The target is an arsenate reductase family protein from Treponema. The site is a largely helical surface, rich in charged side chains with a few hydrophobic ones among them, and the binder is an antibody Fv.

Target sequence: MIQIFGTTKNFDTKKAQMWFKERRIPFQFVDLKEKTMSRGEFESVVDSLARTAGSRADAVALLADKKSKDYASFAYLDDADKEEKLFENQFLLRLPVCRNGKNATTCGLEMKIWESWR

Starting design: VH: QVQLQQSGPRLVRPSQTLSLTCAISGDSVSSSSAVWSWIRQSPSRGLEWLGRTLYSSRWIDDYAVSVKSRITVNPDTSRNQFTLQLNSVTPEDTALYYCARREPPLTEDETLKMYWGQGTLVTVSS VL: QSALTQPASVSGSPGQSITISCTGTSSDVGYLDDVSWYQQHPDKAPKVLLYEVDERASGVSSRFSGSKSGNTASLTISGLQAEDQADYHCSSFTNSGLYVFGGGTKLTVL

The predicted pose of the binder on its target:
Amino acid sequence: MIQIFGTTKNFDTKKAQMWFKERRIPFQFVDLKEKTMSRGEFESVVDSLARTAGSRADAVALLADKKSKDYASFAYLDDADKEEKLFENQFLLRLPVCRNGKNATTCGLEMKIWESWR
Amino acid sequence: QVQLQQSGPRLVRPSQTLSLTCAISGDSVSSSSAVWSWIRQSPSRGLEWLGRTLYSSRWIDDYAVSVKSRITVNPDTSRNQFTLQLNSVTPEDTALYYCARREPPLTEDETLKMYWGQGTLVTVSS
Amino acid sequence: QSALTQPASVSGSPGQSITISCTGTSSDVGYLDDVSWYQQHPDKAPKVLLYEVDERASGVSSRFSGSKSGNTASLTISGLQAEDQADYHCSSFTNSGLYVFGGGTKLTVL
Repeated sequence: MIQIFGTTKNFDTKKAQMWFKERRIPFQFVDLKEKTMSRGEFESVVDSLARTAGSRADAVALLADKKSKDYASFAYLDDADKEEKLFENQFLLRLPVCRNGKNATTCGLEMKIWESWR
Repeated sequence: QVQLQQSGPRLVRPSQTLSLTCAISGDSVSSSSAVWSWIRQSPSRGLEWLGRTLYSSRWIDDYAVSVKSRITVNPDTSRNQFTLQLNSVTPEDTALYYCARREPPLTEDETLKMYWGQGTLVTVSS
Repeated sequence: QSALTQPASVSGSPGQSITISCTGTSSDVGYLDDVSWYQQHPDKAPKVLLYEVDERASGVSSRFSGSKSGNTASLTISGLQAEDQADYHCSSFTNSGLYVFGGGTKLTVL
């Protein structure tokens, strides 16, 4: 089951929902305004991205929304504090965060990767 | 620029198959960014989405419940077109038929692009 | 019967604001935020005004705005002008993977 974590007003989240729906690919939408990722879910997302990014620090860098007004304060943190800051404020994530099981995770729009999830 | 050019008969007899073609220029029918649709309009029913197709690793089709048993939308990549086939027509299928291309925005700086063919008035009559 | 319910007609005077409603169900208007509005002048194809409830298409005046609450979407036209006299159609994406239209609304500018 594919999961989409995002918000209803985020452009990329809306586009992802439509992309999967138009292609008849089932998914669960998780609205971060109603329910944030658990610690276990968040760690699984970071672990999954770290495998492709090469490190946990690089995964955290991919997950942070550089367009956020909160990014400047985030960017000055050391690596451990960056990861914790993302967990504490999941609106700072580069949305949507999409998962296809524990080992396939994307952040932002990744239609080419999502084609492989069919 | 994307353009849609329709062709097909304007008179079809009851029980026959209505076939319309929408030729595409400025884009590929297999573009993963586009949804290709047939829409019709009549005074009694207004606008109706009939069906659509899109390419995403395979062709994905959806059809309106009212015509699902009689309709096929067929892409043709070699001719760069898509067709409507509507079987077993009755006078109630008399309508102005449009093909359409819907392209949702890729970025926040873009807007929805929707292109329409010129329309084909099809009469179903003896 | 149209899948979505619109008033058959509305009227307004130049400069006024009018609102056209589009009511469906949780399977369409209430399903996703993918409601569109089209303007159609006589003998012309429809032209998209709004999509995704409240996003304006290219070249569409800010006098056109959209909203949704539950299973009802609304198109509002402010500063009504003579050229706004037309038919207006709503459409919604459905949980069955296709769009459905409303019955249409004729706007008369008096």

Binder residues carry VH or VL and are numbered sequentially along each chain, not by an antibody scheme; all other residues are the target's. The structures and binding outcomes are computational estimates, and none has been measured. The starting design is the first lead.

Q: Is the mutant with L to W at VL position 32 a stronger binder?

A: No, it is predicted to bind about as well, so the current lead stays. In CDR-L1, leucine only grazes Q17 and K21. Tryptophan lies against K21 and F27, but the extra contact brings no evident benefit.

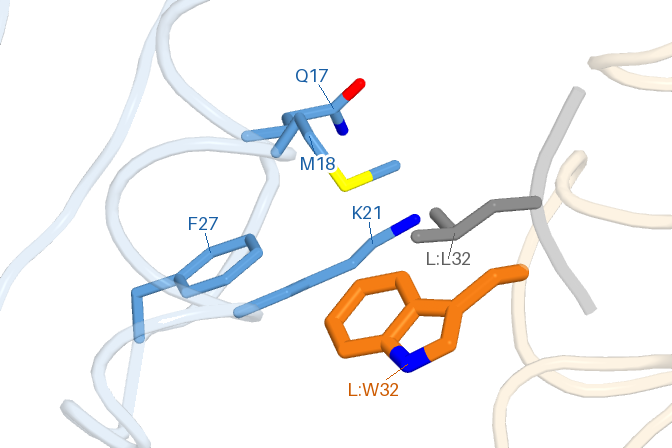
L to W at VL position 32 is shown near Q17, K21 and F27, with the old side chain gray, the new one orange and target residues blue. The close-ups each come from a single predicted structure, whose polar contacts are dashed; the text follows the consensus of the predictions, so the two can differ.

Q: Say we change S to E at VH position 56. Gain, loss, or no real change?

A: A large predicted loss. This CDR-H2 serine hydrogen-bonds to R23 and E115, and its backbone to R118. A longer, acidic side chain might crowd the site or repel E115, but the mutant cannot be placed reliably, so that remains a guess.

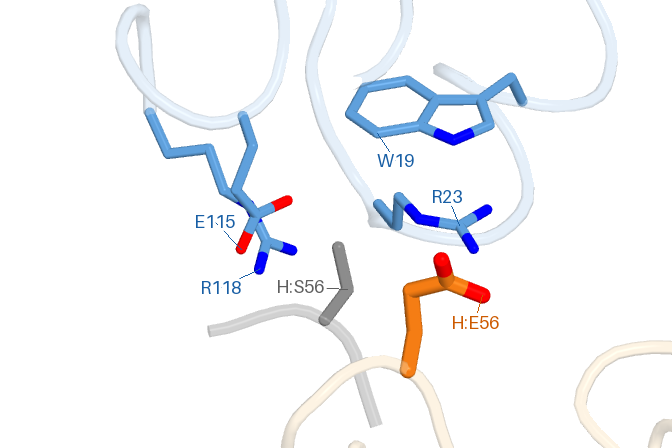
S to E at VH position 56 is shown with target R23, E115 and R118.

Q: What is the net effect of L to D at VH position 54 together with S to W at VL position 96?

A: A net loss in modelled binding. In CDR-H2, aspartate trades leucine's light touch on E22 and R23 for a salt bridge to R118, while VH S56 loses its hydrogen bond to R23. In CDR-L3, tryptophan gives up serine's backbone bond to R24 and finds no lasting partner. Either mutation could be responsible.

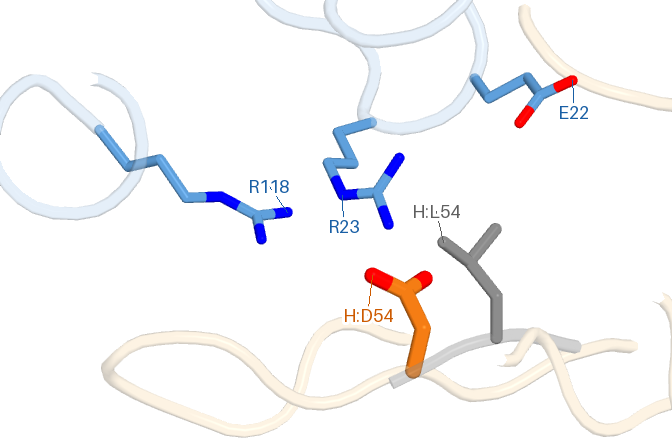
L to D at VH position 54 is shown with target E22, R23 and R118.

Q: With S to P at VH position 57 and D to W at VL position 33, is binding tighter or looser?

A: Neither; expected affinity is about that of the current lead. Proline rests against E115 instead of hydrogen-bonding to it. Tryptophan meets Q17 and M18, where aspartate only brushed T8. Elsewhere, the VH R102 salt bridge to E22 and the VL S96 bond to R24 disappear, so gains and losses may cancel.

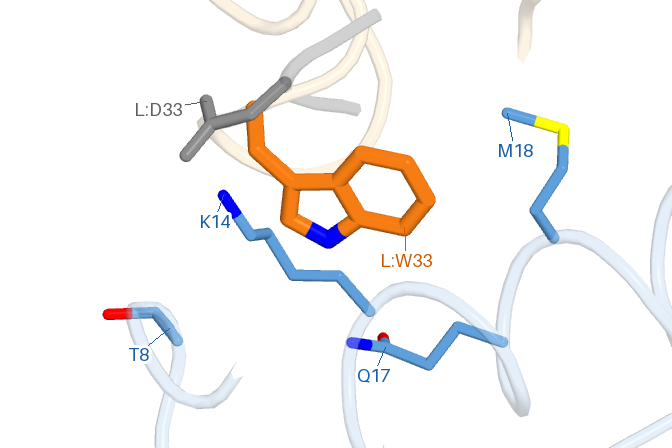
D to W at VL position 33 is shown with target T8, Q17 and M18.

Q: Does S to L at VH position 56, with I to Q at VH position 60, make a stronger binder?

A: No, it is predicted to be much weaker. Leucine contacts R23, E115 and R118 and keeps the backbone bond, but cannot make serine's side-chain hydrogen bonds. Glutamine exchanges isoleucine's packing against R23 for contact with R24 and bonds to R118 and the R23 backbone. The missing hydroxyl is a plausible cause, though neither mutation is tested alone.

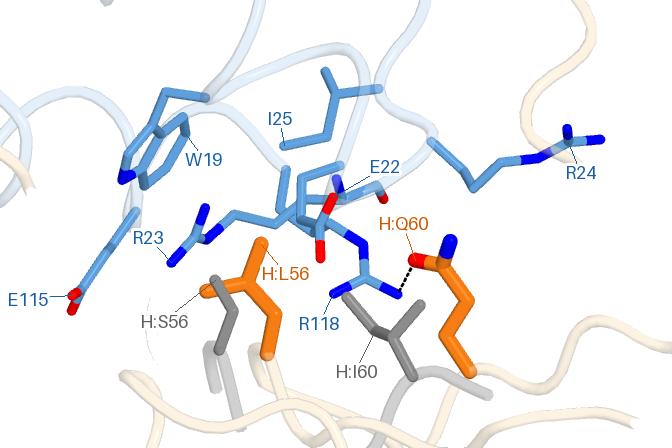
S to L at VH position 56 and I to Q at VH position 60 are shown with target R23, R24, E115 and R118.

Q: Suppose we change V to I at VH position 35. Gain, loss, or no real change?

A: A predicted gain, and this mutant becomes the current lead. In CDR-H1, valine scarcely reaches E22, whereas isoleucine, one carbon larger, packs against it. VL L32 also settles against Q17. The closer fit seems to outweigh losing the salt bridge from VH R102 to E22.

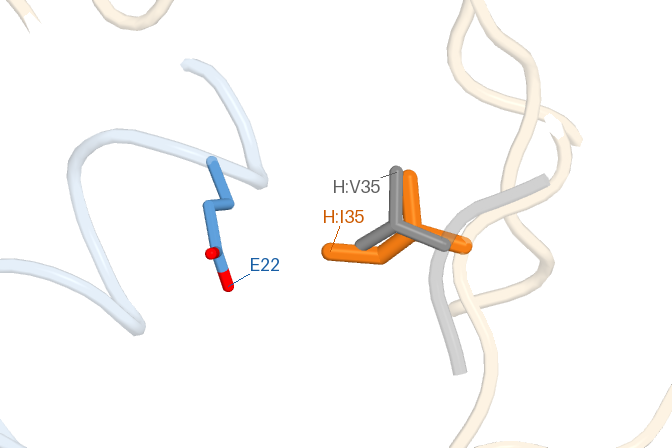
V to I at VH position 35 is shown with target E22.

Q: What is the net effect of P to G at VH position 105 plus N to G at VL position 95?

A: Essentially none is computed, and neither mutation is kept. The CDR-H3 glycine loses proline's backbone hydrogen bond to K15, while the CDR-L3 glycine gains one to K21, which asparagine only skimmed. Bonds from VH S56 to R23 and VH S57 to E115 also go, so the contacts do not fully explain the even result.

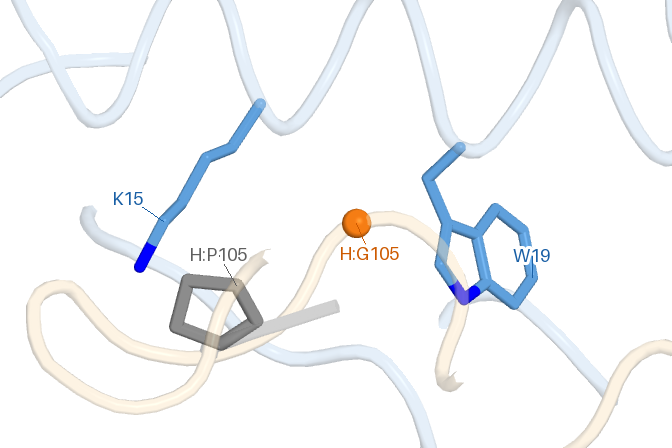
P to G at VH position 105 is shown with target K15 and W19, the old binder overlaid on the new pose.

Q: Relative to the current lead, is the mutant with F to L at VL position 93 tighter or looser?

A: Much looser, by prediction. This CDR-L3 phenylalanine lies across M18, K21 and E22. Leucine keeps M18 and K21 and adds a backbone bond to K21, but no longer packs against E22. The broad ring probably covers this stretch of helix better than a smaller, branched group.

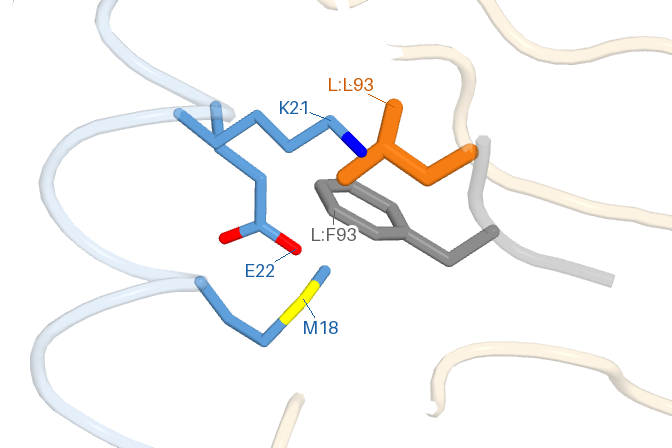
F to L at VL position 93 is shown with target M18, K21 and E22.

Q: Is the mutant with L to Y at VH position 54 a stronger binder?

A: No, it is expected to be far weaker. In the current lead, this leucine nestles against R23. Tyrosine may be too bulky there, but no dependable structure emerges to confirm it.

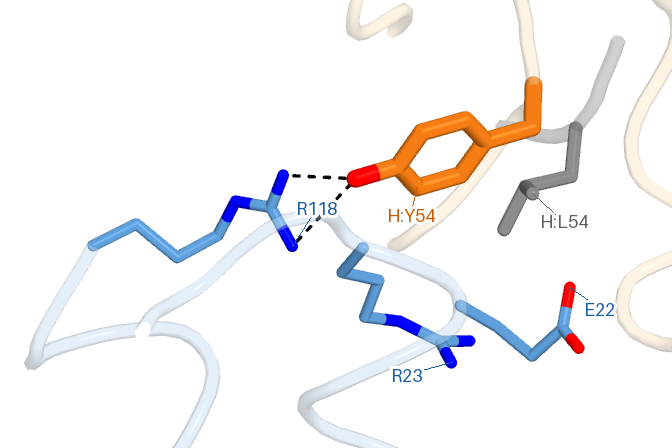
L to Y at VH position 54 is shown with target E22, R23 and R118.

Q: Say we introduce S to D at VH position 56. Gain, loss, or no real change?

A: A large computed loss. Aspartate forms a salt bridge with R23 in place of serine's hydrogen bonds to R23 and E115. Its neighbors suffer too: VH S32 and VH L54 lose contacts with R23, and VH S57 its bond to E115. A neutral hydroxyl can serve basic and acidic partners at once, which may explain why glutamate, leucine and aspartate all fare poorly.

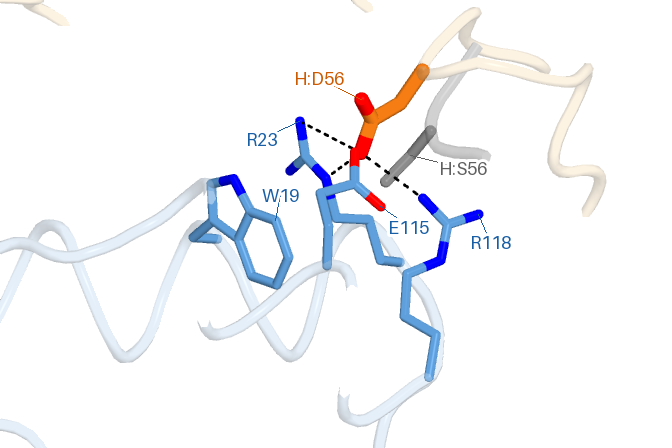
S to D at VH position 56 is shown with target R23, E115 and R118.

Q: What is the net effect of S to R at VH position 57 with N to D at VL position 95?

A: A net gain in predicted binding, so both join VH I35 in the current lead. Where serine hydrogen-bonded to E115, arginine bonds to that residue's backbone and lies along E115 and R118. Aspartate, like asparagine, hardly meets K21. In CDR-L1, VL Y31 gains a hydrogen bond to Q17, and the backbones of VL L32 and VL D33 bond to K14, though VL F93 leaves M18. The credit cannot be divided between the mutations.

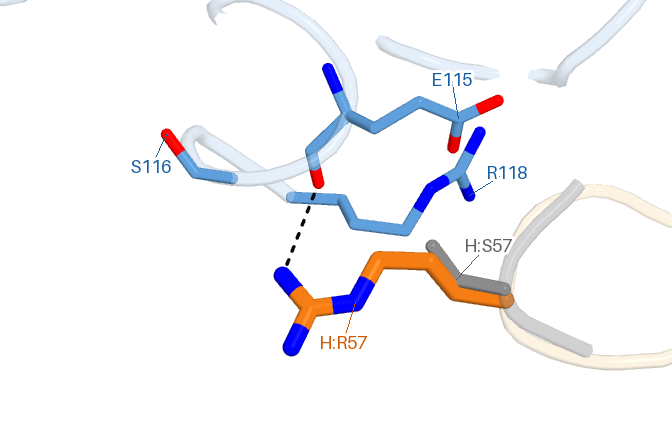
S to R at VH position 57 is shown with target E115, S116 and R118.

Q: Does L to Y at VL position 32 make the current lead tighter or looser?

A: Far looser in the model. Leucine now fits against Q17 and M18, its backbone bonded to K14. Tyrosine instead contacts K21 and F27, and the loop's bonds to K14 and Q17 vanish; new contacts, including a VL D34 salt bridge to K21, do not compensate. Tryptophan was tolerated here earlier, perhaps because that lead had no such bonds to lose.

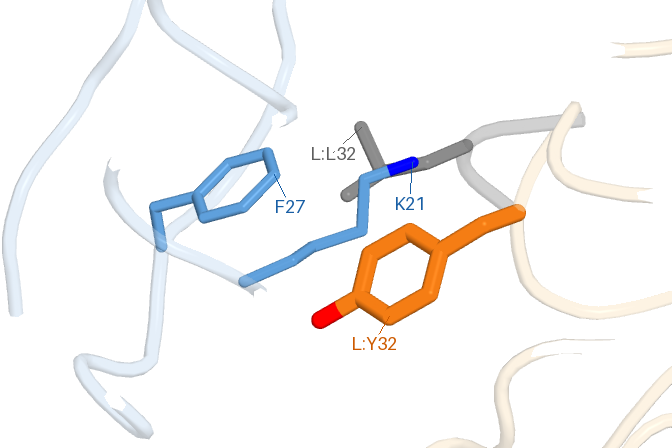
L to Y at VL position 32 is shown with target K21 and F27, the old binder overlaid on the new pose.

Q: Is the mutant with E to R at VH position 108 a stronger binder?

A: No, predicted binding is about the same, and the current lead stays. Both side chains rest on F11 from CDR-H3, suggesting that their hydrocarbon portions matter more than their charge. A hydrogen bond from VH S56 to R118 is lost without apparent cost.

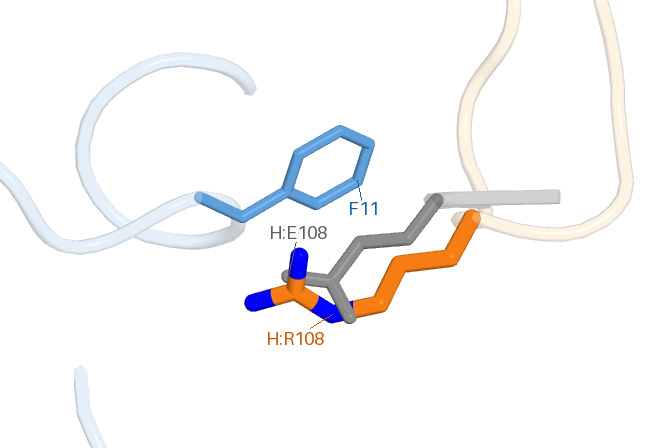
E to R at VH position 108 is shown with target F11.

Q: Suppose we combine E to L at VL position 52 with F to E at VL position 93. Gain, loss, or no real change?

A: A large predicted loss. In CDR-L2, leucine surrenders the salt bridge to K14, though it contacts F11, K14 and M18 and makes a backbone bond to K14. The glutamate replacing the ring pairs with K21 but sits near the like-charged E22. VL Y31 and VL L32 also lose their hydrogen bonds. Removing the ring was costly before, but either mutation may contribute.

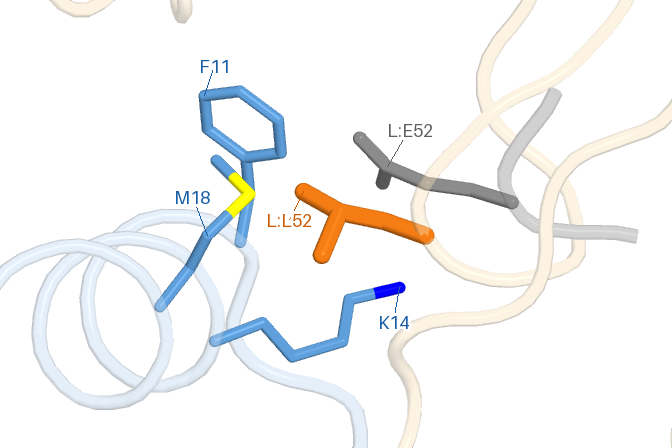
E to L at VL position 52 is shown with target F11, K14 and M18.

The best design overall carries V to I at VH position 35, S to R at VH position 57 and N to D at VL position 95. It is predicted to bind far better than the start, with a confidently modelled interface.

Final design: VH: QVQLQQSGPRLVRPSQTLSLTCAISGDSVSSSSAIWSWIRQSPSRGLEWLGRTLYSRRWIDDYAVSVKSRITVNPDTSRNQFTLQLNSVTPEDTALYYCARREPPLTEDETLKMYWGQGTLVTVSS VL: QSALTQPASVSGSPGQSITISCTGTSSDVGYLDDVSWYQQHPDKAPKVLLYEVDERASGVSSRFSGSKSGNTASLTISGLQAEDQADYHCSSFTDSGLYVFGGGTKLTVL

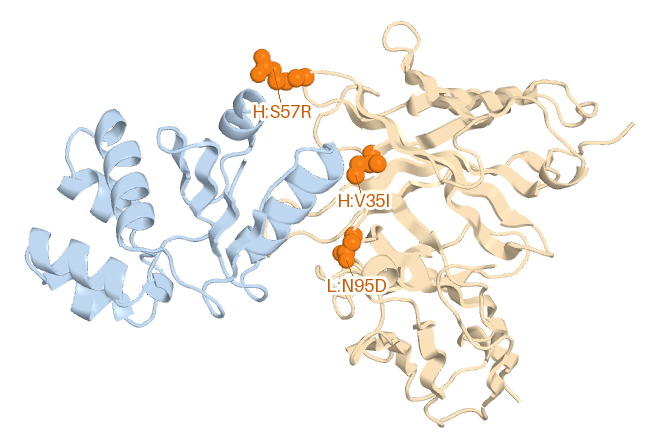
The final complex shows the target in pale blue and the binder in pale orange, with side chains that differ from the start as orange spheres.

Against this target, the predictions favor a CDR-H2 fitted around R23, E115 and R118: a small, neutral serine at VH 56, leucine at VH 54, and arginine at VH 57, tested only alongside aspartate at VL 95. Along the helix, they favor isoleucine at VH 35 against E22, an aromatic ring at VL 93 over K21 and E22, and leucine at VL 32, with CDR-L1 bonded to K14 and Q17. Salt bridges from VL E52 to K14 and VH D62 to R24 persist, though their individual worth is untested, while VH 108 accepts either charge. The predictions argue against acids at VH 56, tyrosine at VH 54 or VL 32, and removing the VL 93 ring, and they give little reason to trade established hydrogen bonds and packing for a new salt bridge.